# Designing a minibinder for a Nocardia LppP/LprE family lipoprotein

Target lipoprotein: MSSPEPAPPTSDAPTSAQVPDGPVTAGAGRCLDPNSPLVAAAISSLGFAPGGNPFAVERTSDAAVGSCPALLWALVGTPHGTASSPSHVLFFAHAGYLGTATTAATPYTEVVGSSDRTVEVRYRWLDADEPNCCPAGGPTVITFTLGADGDTITPNPAIPNEVGLPVR

Starting binder: RFVFSSDDDIDVEYYDDGIVIINVTMPKEKFYKLVYSKKFKDVFGNNRDYVSMEHEEEGDNAIVKIALLADKYELEIDEDGNVYVDKR

Predicted structure:
């Protein structure tokens, strides 16, 4: 028998509040729903962006449920900010929140690629007294990789001191 | 005090969250001269907590966005459309 007898379509399958085989961040057909309680809690844990507002979602993993990468991410930034405004990159495994890419928010932060277990983040920084439009530091692309344990995030190359401190 | 001239295309937007955005389009050579000037650095500096900015080049122009905290900067717009920026 190649398939089990399906559950009745009207009572159980499509409207269940539980999604036992998807990531805990899932919702609205997405592997990472920015409005999910877990993602909202992760964002609130960051404290405030400059000006005293919470960080706001800019971009996220956009995969549909059914093809969820092992490593999911959200780029959150300063409301009404620019490229030089602080941002965080948040990481999620299917089981939960894994923390940020760096301990503090970083300027000039962009997610430039991702795969099943990797997120590529491009950083720039002010290297001298140049204006905020025009960072001379970088760019550097750091690949954050989710380990086989589903819990450890490893940057490669190491995060430059000019960018910030890694999360332990 | 810094001045954005009304010779350039300027738009100022105030948001309820205390952010003010200055959008300005100017010749790119003028923009680079301006942002490396002492007067610009004296008012705007490199302080990420109070000033952020970005720009794009489009042909001979720079399309510039500067975001400021309204409680740290005072803006005045005169009758000719010049925008004056003072650090509070």
């Amino acid at each position: 028998m190649s398939s089990p007898e399906p559950a009745p379509p009207t009572s159980d399958a499509p409207t269940s509040a539980q999604v036992p085989d998807g990531p805990v961040t899932a919702g609205a057909g997405r592997c990472l729903d920015p409005n999910s309680p877990l993602v909202a809690a992760a964002i609130s844990s960051l404290g405030f962006a400059p000006g005293g507002n919470p960080f706001a979602v800019e971009r996220t993993s956009d995969a549909a449920v059914g093809s969820c990468p092992a490593l999911l991410w959200a780029l959150v930034g300063t409301p009404h900010g620019t490229a030089s405004s602080p941002s965080h990159v948040l990481f999620f495994a299917h089981a939960g929140y894994l923390g940020t890419a760096t301990t503090a928010a970083t300027p000039y932060t962009e997610v430039v690629g991702s795969s099943d277990r990797t997120v590529e983040v491009r950083y720039r920084w002010l290297d001298a007294d140049e204006p905020n439009c025009c960072p001379a530091g970088g760019p550097t692309v750091i690949t954050f990789t989710l380990g086989a344990d589903g819990d450890t995030i490893t940057p490669n190359p190491a995060i430059p001191n000019e960018v910030g401190l890694p999360v332990r | 005090r810094f001045v954005f001239s009304s010779d350039d295309d300027i738009d100022v937007e105030y948001y309820d969250d205390g952010i003010v955005i200055i959008n300005v389009t100017m010749p790119k050579e003028k923009f680079y001269k301006l942002v490396y000037s002492k007067k610009f650095k004296d008012v705007f500096g490199n302080n990420r907590d109070y000033v952020s900015m970005e720009h794009e080049e489009e042909g001979d122009n720079a399309i510039v966005k500067i975001a400021l905290l309204a409680d740290k900067y005072e803006l005045e717009i005169d009758e000719d459309g010049n925008v004056y920026v003072d650090k509070r």

Every structure and binding outcome here is computed rather than measured.

## The strands and the flanking loop and helix

Problem: On the binder's strands, Y15 rests on target H80, M53 on target N132 and C133, and E54 on target T82. M53's backbone also hydrogen-bonds to target T82 and S84, and E54 bonds to the backbone of target A83. Does Y15Q+M53F+E54V improve predicted binding, or is it a liability?

Solution: It is a large predicted liability, leaving no reliable binding pose. Any of the three mutations could be responsible. The starting binder remains the reference, meaning the best design so far, on which each candidate is built.

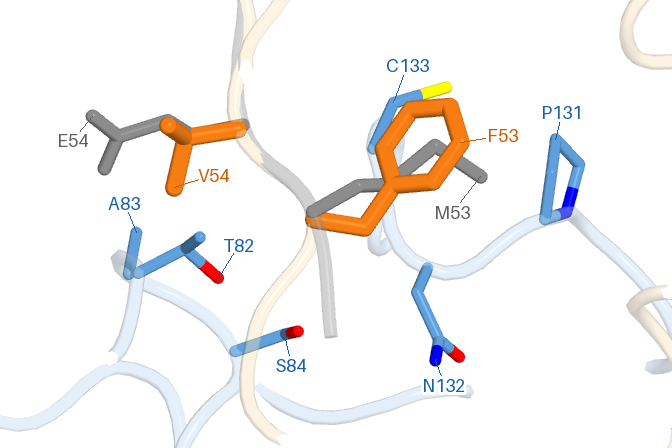
M53F+E54V laid onto the reference pose near target T82, A83, N132 and C133, with old side chains gray, new ones orange and target residues blue. Dashes in these pictures mark polar contacts in a single prediction; a bond that most other predictions lack is treated as absent in the text.

Problem: Binder loop residue N46 lies against target L126. What happens to binding with N46E?

Solution: Predicted binding improves, and this candidate becomes the reference. E46 has no lasting partner on the target, so contacts do not explain the gain.

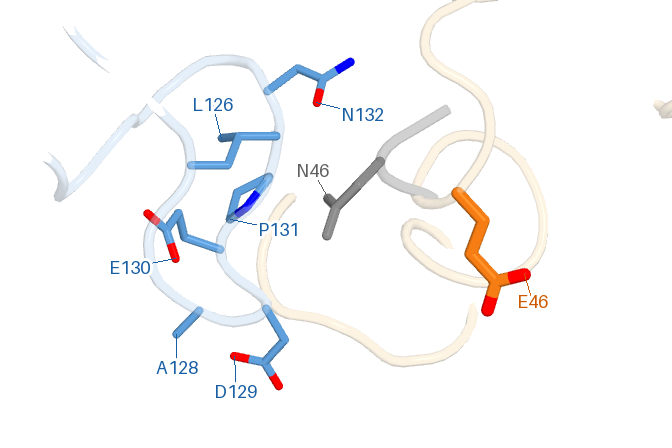
N46E near target L126, A128, D129 and E130.

Problem: V35, in the binder's first helix, touches target P131 and C133. Does V35A do anything to binding at all?

Solution: Yes, it strengthens predicted binding and is kept. A35 retains only the P131 contact, while binder H55 gains a hydrogen bond to the backbone of C133. The smaller side chain may let this target loop settle closer.

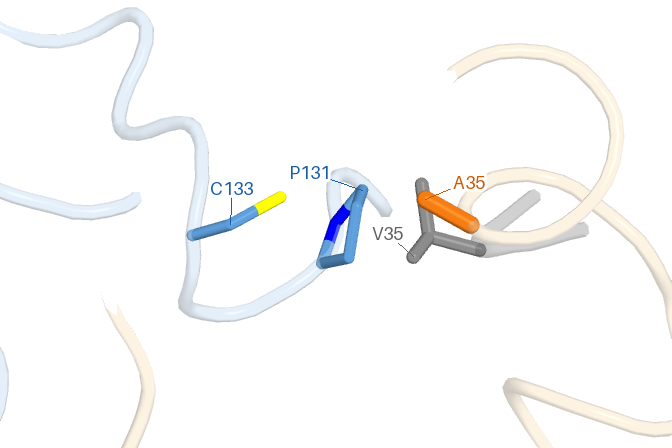
V35A beside target P131 and C133.

Problem: In the binder's loop, E46 lacks a steady partner, while R48 touches target L126 and N132, hydrogen-bonding to the latter. Should E46N+R48L be considered a downgrade?

Solution: No, it is a predicted upgrade, and both mutations carry forward. The restored N46 grazes L126 and N132, L48 nestles against target P107, Y108, L126 and N132, and binder D49 reaches target P50. Leucine plausibly suits this largely nonpolar patch better than charged arginine, though its effect is not isolated.

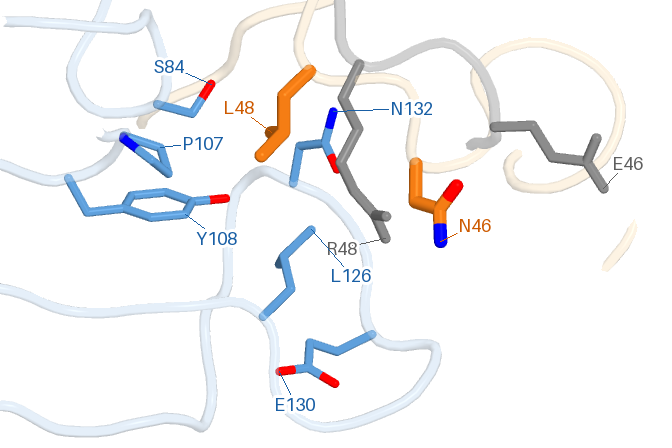
E46N+R48L near target P107, Y108, L126 and N132.

Problem: Binder loop residue N46 grazes target L126 and N132, nearby D49 touches target P50, and strand residue K65 meets target T82. Does N46F+D49S+K65E bind more tightly than the reference?

Solution: No, it is predicted to bind far less tightly and is dropped. Without a trustworthy pose, added bulk at 46, lost charge at 49 and reversed charge at 65 all remain suspects.

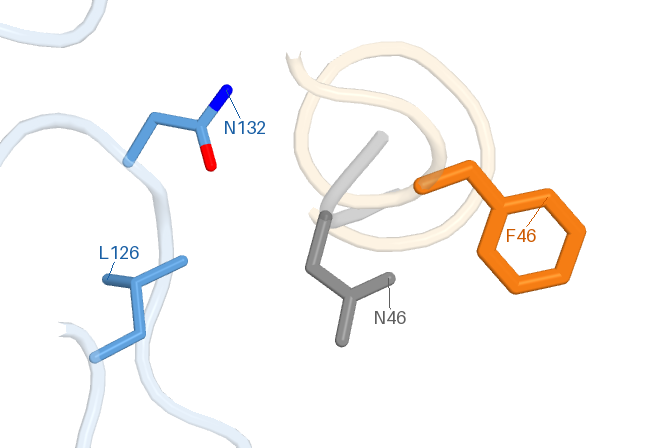
N46F beside target L126 and N132.

Problem: Binder loop residue L48 sits against target P107, Y108, L126 and N132. What does L48Y do to the interaction?

Solution: It loosens the modelled interaction, so leucine stays. Tyrosine keeps those partners and adds target P86, while binder N46 settles against L126. The extra contact does not help, perhaps because a large ring with a polar tip fits less comfortably.

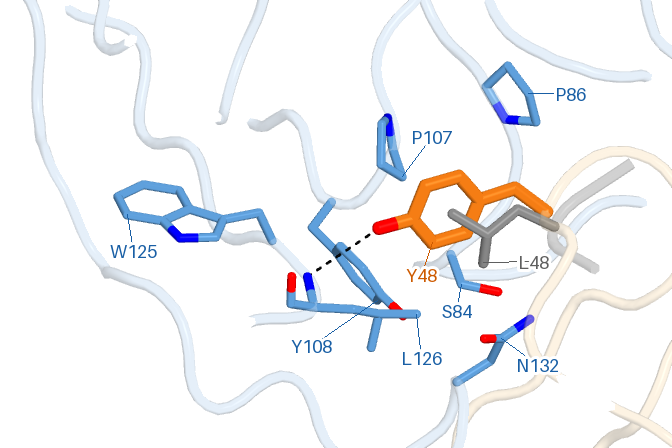
L48Y among target P86, P107, Y108, L126 and N132.

Problem: Binder helix residue A35 touches target P131, and the backbone of loop residue V51 hydrogen-bonds to target N132. Does A35W+V51S improve binding, or is it a liability?

Solution: It is a severe predicted liability and is discarded. No dependable pose emerges. Crowding by tryptophan would fit the earlier benefit of alanine, but V51S may also contribute.

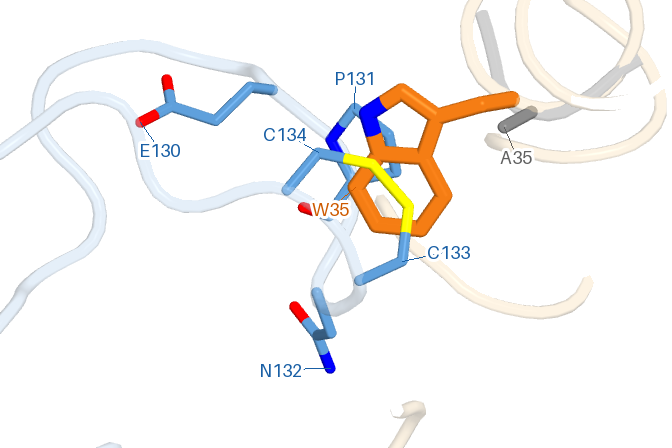
A35W laid onto the reference pose near target P131, C133 and C134.

## Around target H80

Problem: On the binder's strands, I19 rests on target H80 and L69 skims target G51, while loop residue D49 touches target P50. What happens to binding with I19L+D49N+L69R?

Solution: Predicted binding deteriorates sharply, and the reference stands. L19 only brushes target P79 and H80, and neither N49 nor R69 holds a contact. Binder N46 gains contact with target L126 and a bond to the backbone of target A128, and binder K65 bonds to that of target G81. The lost packing may outweigh these gains.

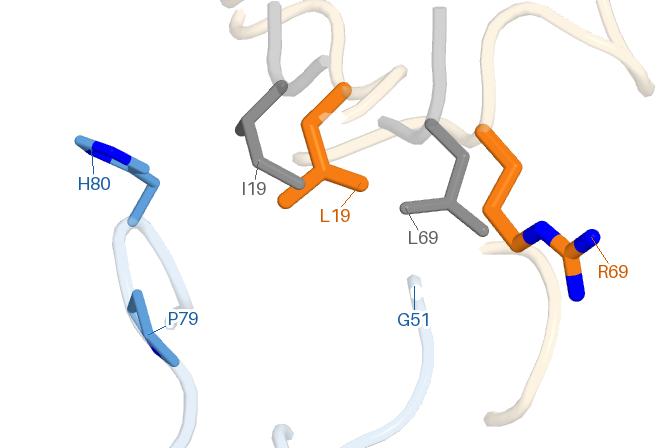
I19L+L69R near target G51, P79 and H80.

Problem: Binder I19 rests on target H80, whereas binder Y50 (loop) and N61 (fifth strand) have no steady partners. Does I19T+Y50D+N61D do anything to binding?

Solution: Yes, it strengthens predicted binding, and all three mutations are kept. T19 still meets H80, and neither aspartate engages the target steadily. The contacts do not reveal which mutation helps, or why.

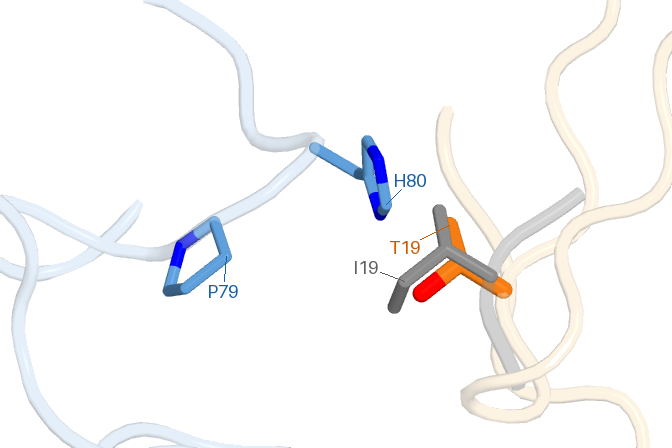
I19T beside target P79 and H80.

## Along the target loops bearing N132 and T82

Problem: Binder loop residue V51 hydrogen-bonds to target N132 through its backbone alone. Is V51N a downgrade from the reference?

Solution: No, it is a predicted upgrade and becomes the reference. N51 keeps the backbone bond and adds a side-chain bond to N132, a likely source of the gain. Binder F31 now reaches target C134, and binder N46 meets target L126 and bonds to the backbone of A128. Binder A35 and D49 release target P131 and P50, respectively.

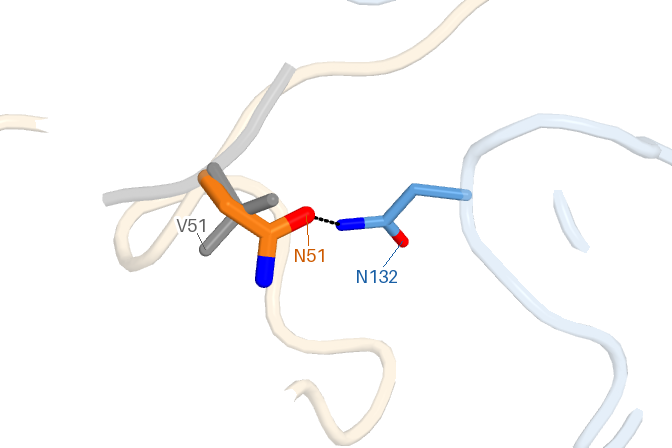
V51N beside target N132.

Problem: E54, on the binder's fourth strand, touches target T82 and hydrogen-bonds to the backbone of target A83. Does the E54L candidate bind more tightly?

Solution: No, it is expected to bind far less tightly, so glutamate stays. Leucine touches A83, but its side chain cannot hydrogen-bond, which probably explains much of the loss. Binder F31 also loses target C134, and binder K65 its bond to target G81.

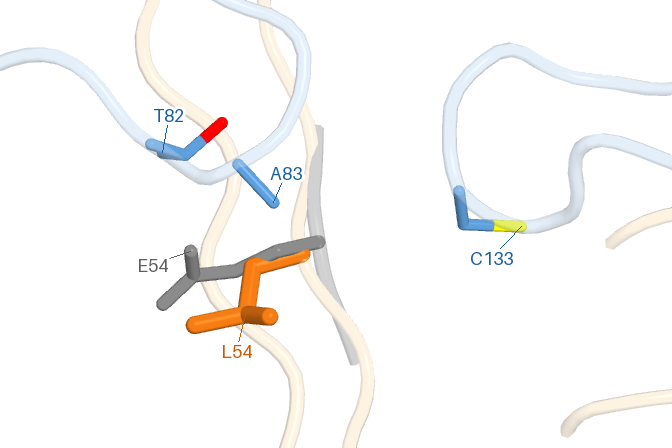
E54L near target T82, A83 and C133.

Problem: Binder loop residue N46 now lies against target L126 and D129 and bonds to the backbones of target A128 and E130. What does N46F alone do to the interaction?

Solution: It greatly loosens the predicted interaction and is rejected. The binder cannot be placed with confidence. Since glutamate was accepted earlier without steady contacts, the ring's nonpolar bulk may matter more than the missing bonds.

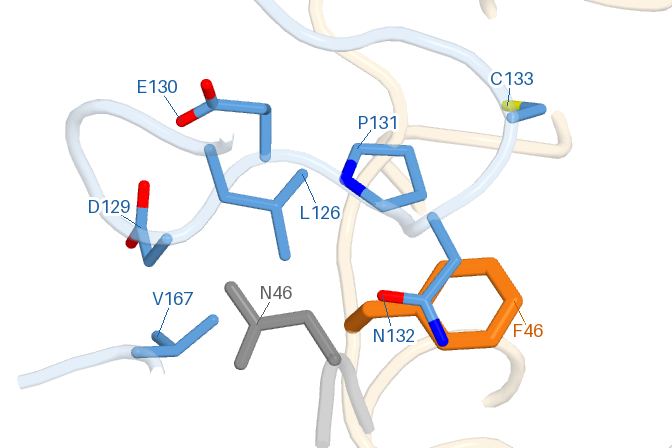
N46F laid onto the reference pose near target L126, D129 and E130.

Problem: Binder loop residue N51 holds target N132 through both backbone and side chain. Does N51R improve binding, or is it a liability?

Solution: It is a major predicted liability, so asparagine remains. Arginine merely skims target S84 and N132. Binder A35 regains target P131, but binder D17, F31 and F40 lose links to target N53, C134 and P131, respectively. Arginine is probably too long to reproduce asparagine's close pairing.

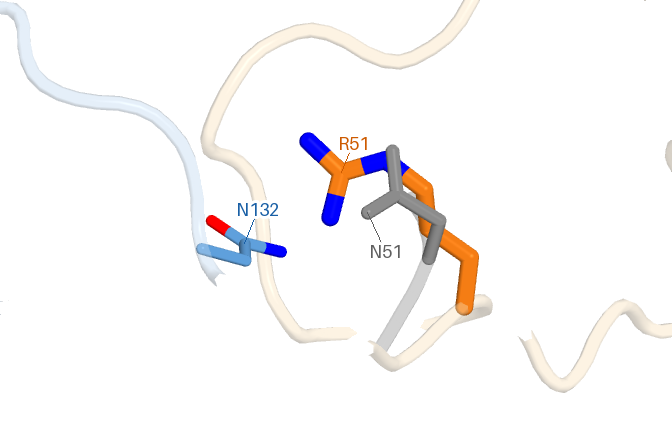
N51R beside target N132.

Problem: Y36, in the binder's first helix, leans on target E130 and P131. What happens to binding with Y36L?

Solution: Predicted binding stays about level, and the reference is unchanged. L36 makes no lasting contact, and binder K65 loses its bond to target G81, suggesting that neither this bond nor the ring is essential.

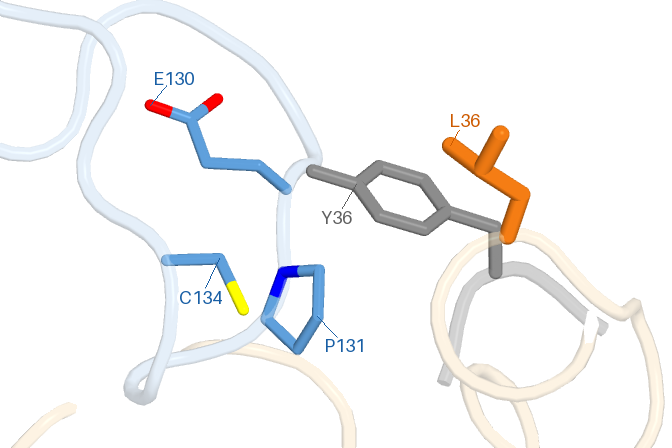
Y36L near target E130, P131 and C134.

## The strands facing target H80 to S85

Problem: Y15, on the binder's second strand, rests on target H80. Does Y15R affect binding at all?

Solution: Yes, it weakens predicted binding and is not kept. R15 still touches H80, but binder D17 and T19 lose their hold on that histidine, and binder F31 leaves target C134. Tyrosine may help position H80 for its other partners.

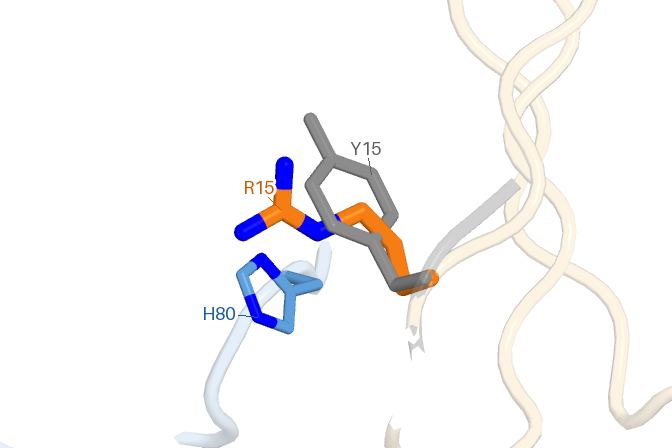
Y15R beside target H80.

Problem: Binder Y15 touches target H80, loop residue L48 covers target P107, Y108, L126 and N132, and strand residue A67 grazes target H80 and T82. Should Y15F+L48P+A67F count as a downgrade?

Solution: Yes, it is a large predicted downgrade, and the reference stands. F15 keeps H80, P48 keeps only P107 and L126, and F67 spreads over target P50, T78, H80 and G81. Some contacts appear elsewhere, but losses include binder D17's bond to H80 and binder S52's packing against T82. Proline may distort the loop, or F67 may crowd H80; the effects cannot be separated.

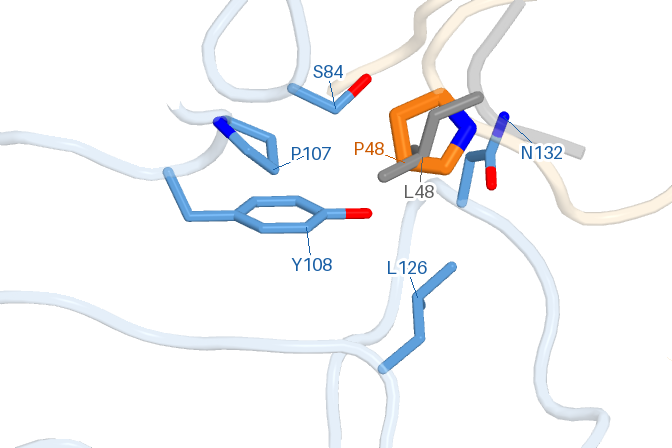
L48P near target P107, Y108, L126 and N132.

Problem: S52, on the binder's fourth strand, touches target T82, S84 and S85, hydrogen-bonding to T82 and S85. Does the S52A candidate bind more tightly?

Solution: No, it is predicted to bind about as tightly, and serine stays. Alanine touches T82 and S85 without those bonds. Binder D17 gains packing against target N53, while binder K65 loses its bond to target G81. Small size may matter more here than the hydroxyl.

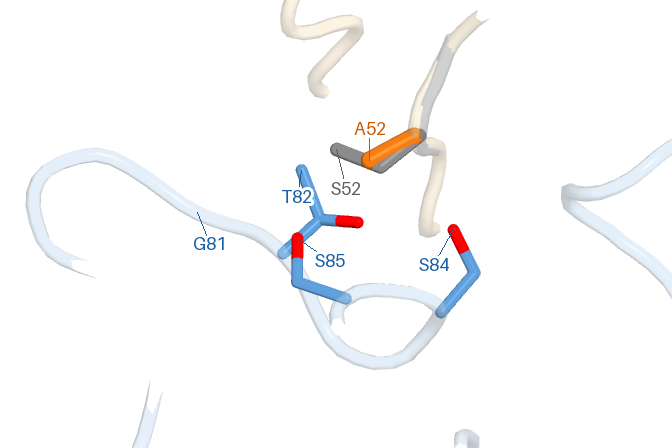
S52A among target G81, T82, S84 and S85.

## The whole interface

The best design carries I19T+V35A+R48L+Y50D+V51N+N61D. It has a confidently modelled interface and is predicted to bind far better than the start.

Final binder: RFVFSSDDDIDVEYYDDGTVIINVTMPKEKFYKLAYSKKFKDVFGNNLDDNSMEHEEEGDDAIVKIALLADKYELEIDEDGNVYVDKR

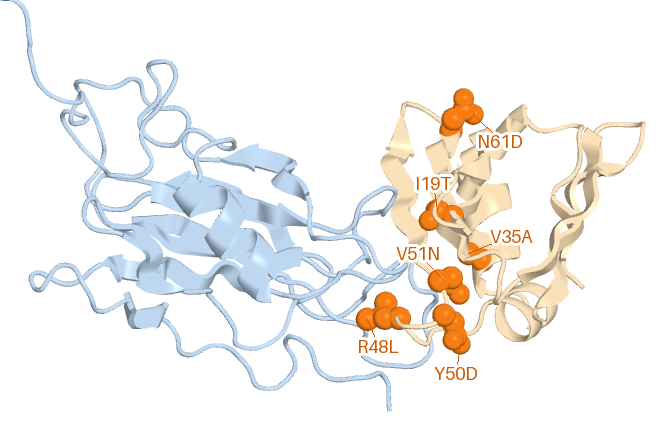
The final complex, with the target pale blue, the binder pale orange and side chains that differ from the start as orange spheres.

The target presents a site made of loops. Around target H80, the predictions favor binder Y15, D17, T19 and I21, with tyrosine preferred to arginine at 15. Along target T82 to S85, they favor a binder strand offering M53's backbone hydrogen bonds and a bonding side chain such as glutamate at 54. Either serine or alanine serves at 52.

Toward target P107, Y108 and L126 to C134, they favor a medium nonpolar side chain such as leucine at binder position 48, asparagine at 51 to pair with target N132, a polar residue at 46 and a small one at 35. The ring at 36 appears dispensable.

The predictions disfavor aromatic bulk at binder positions 46 and 48, arginine at 51 and leucine at 54. Tryptophan at 35 and proline at 48 are also suspect, though each appears only alongside other mutations.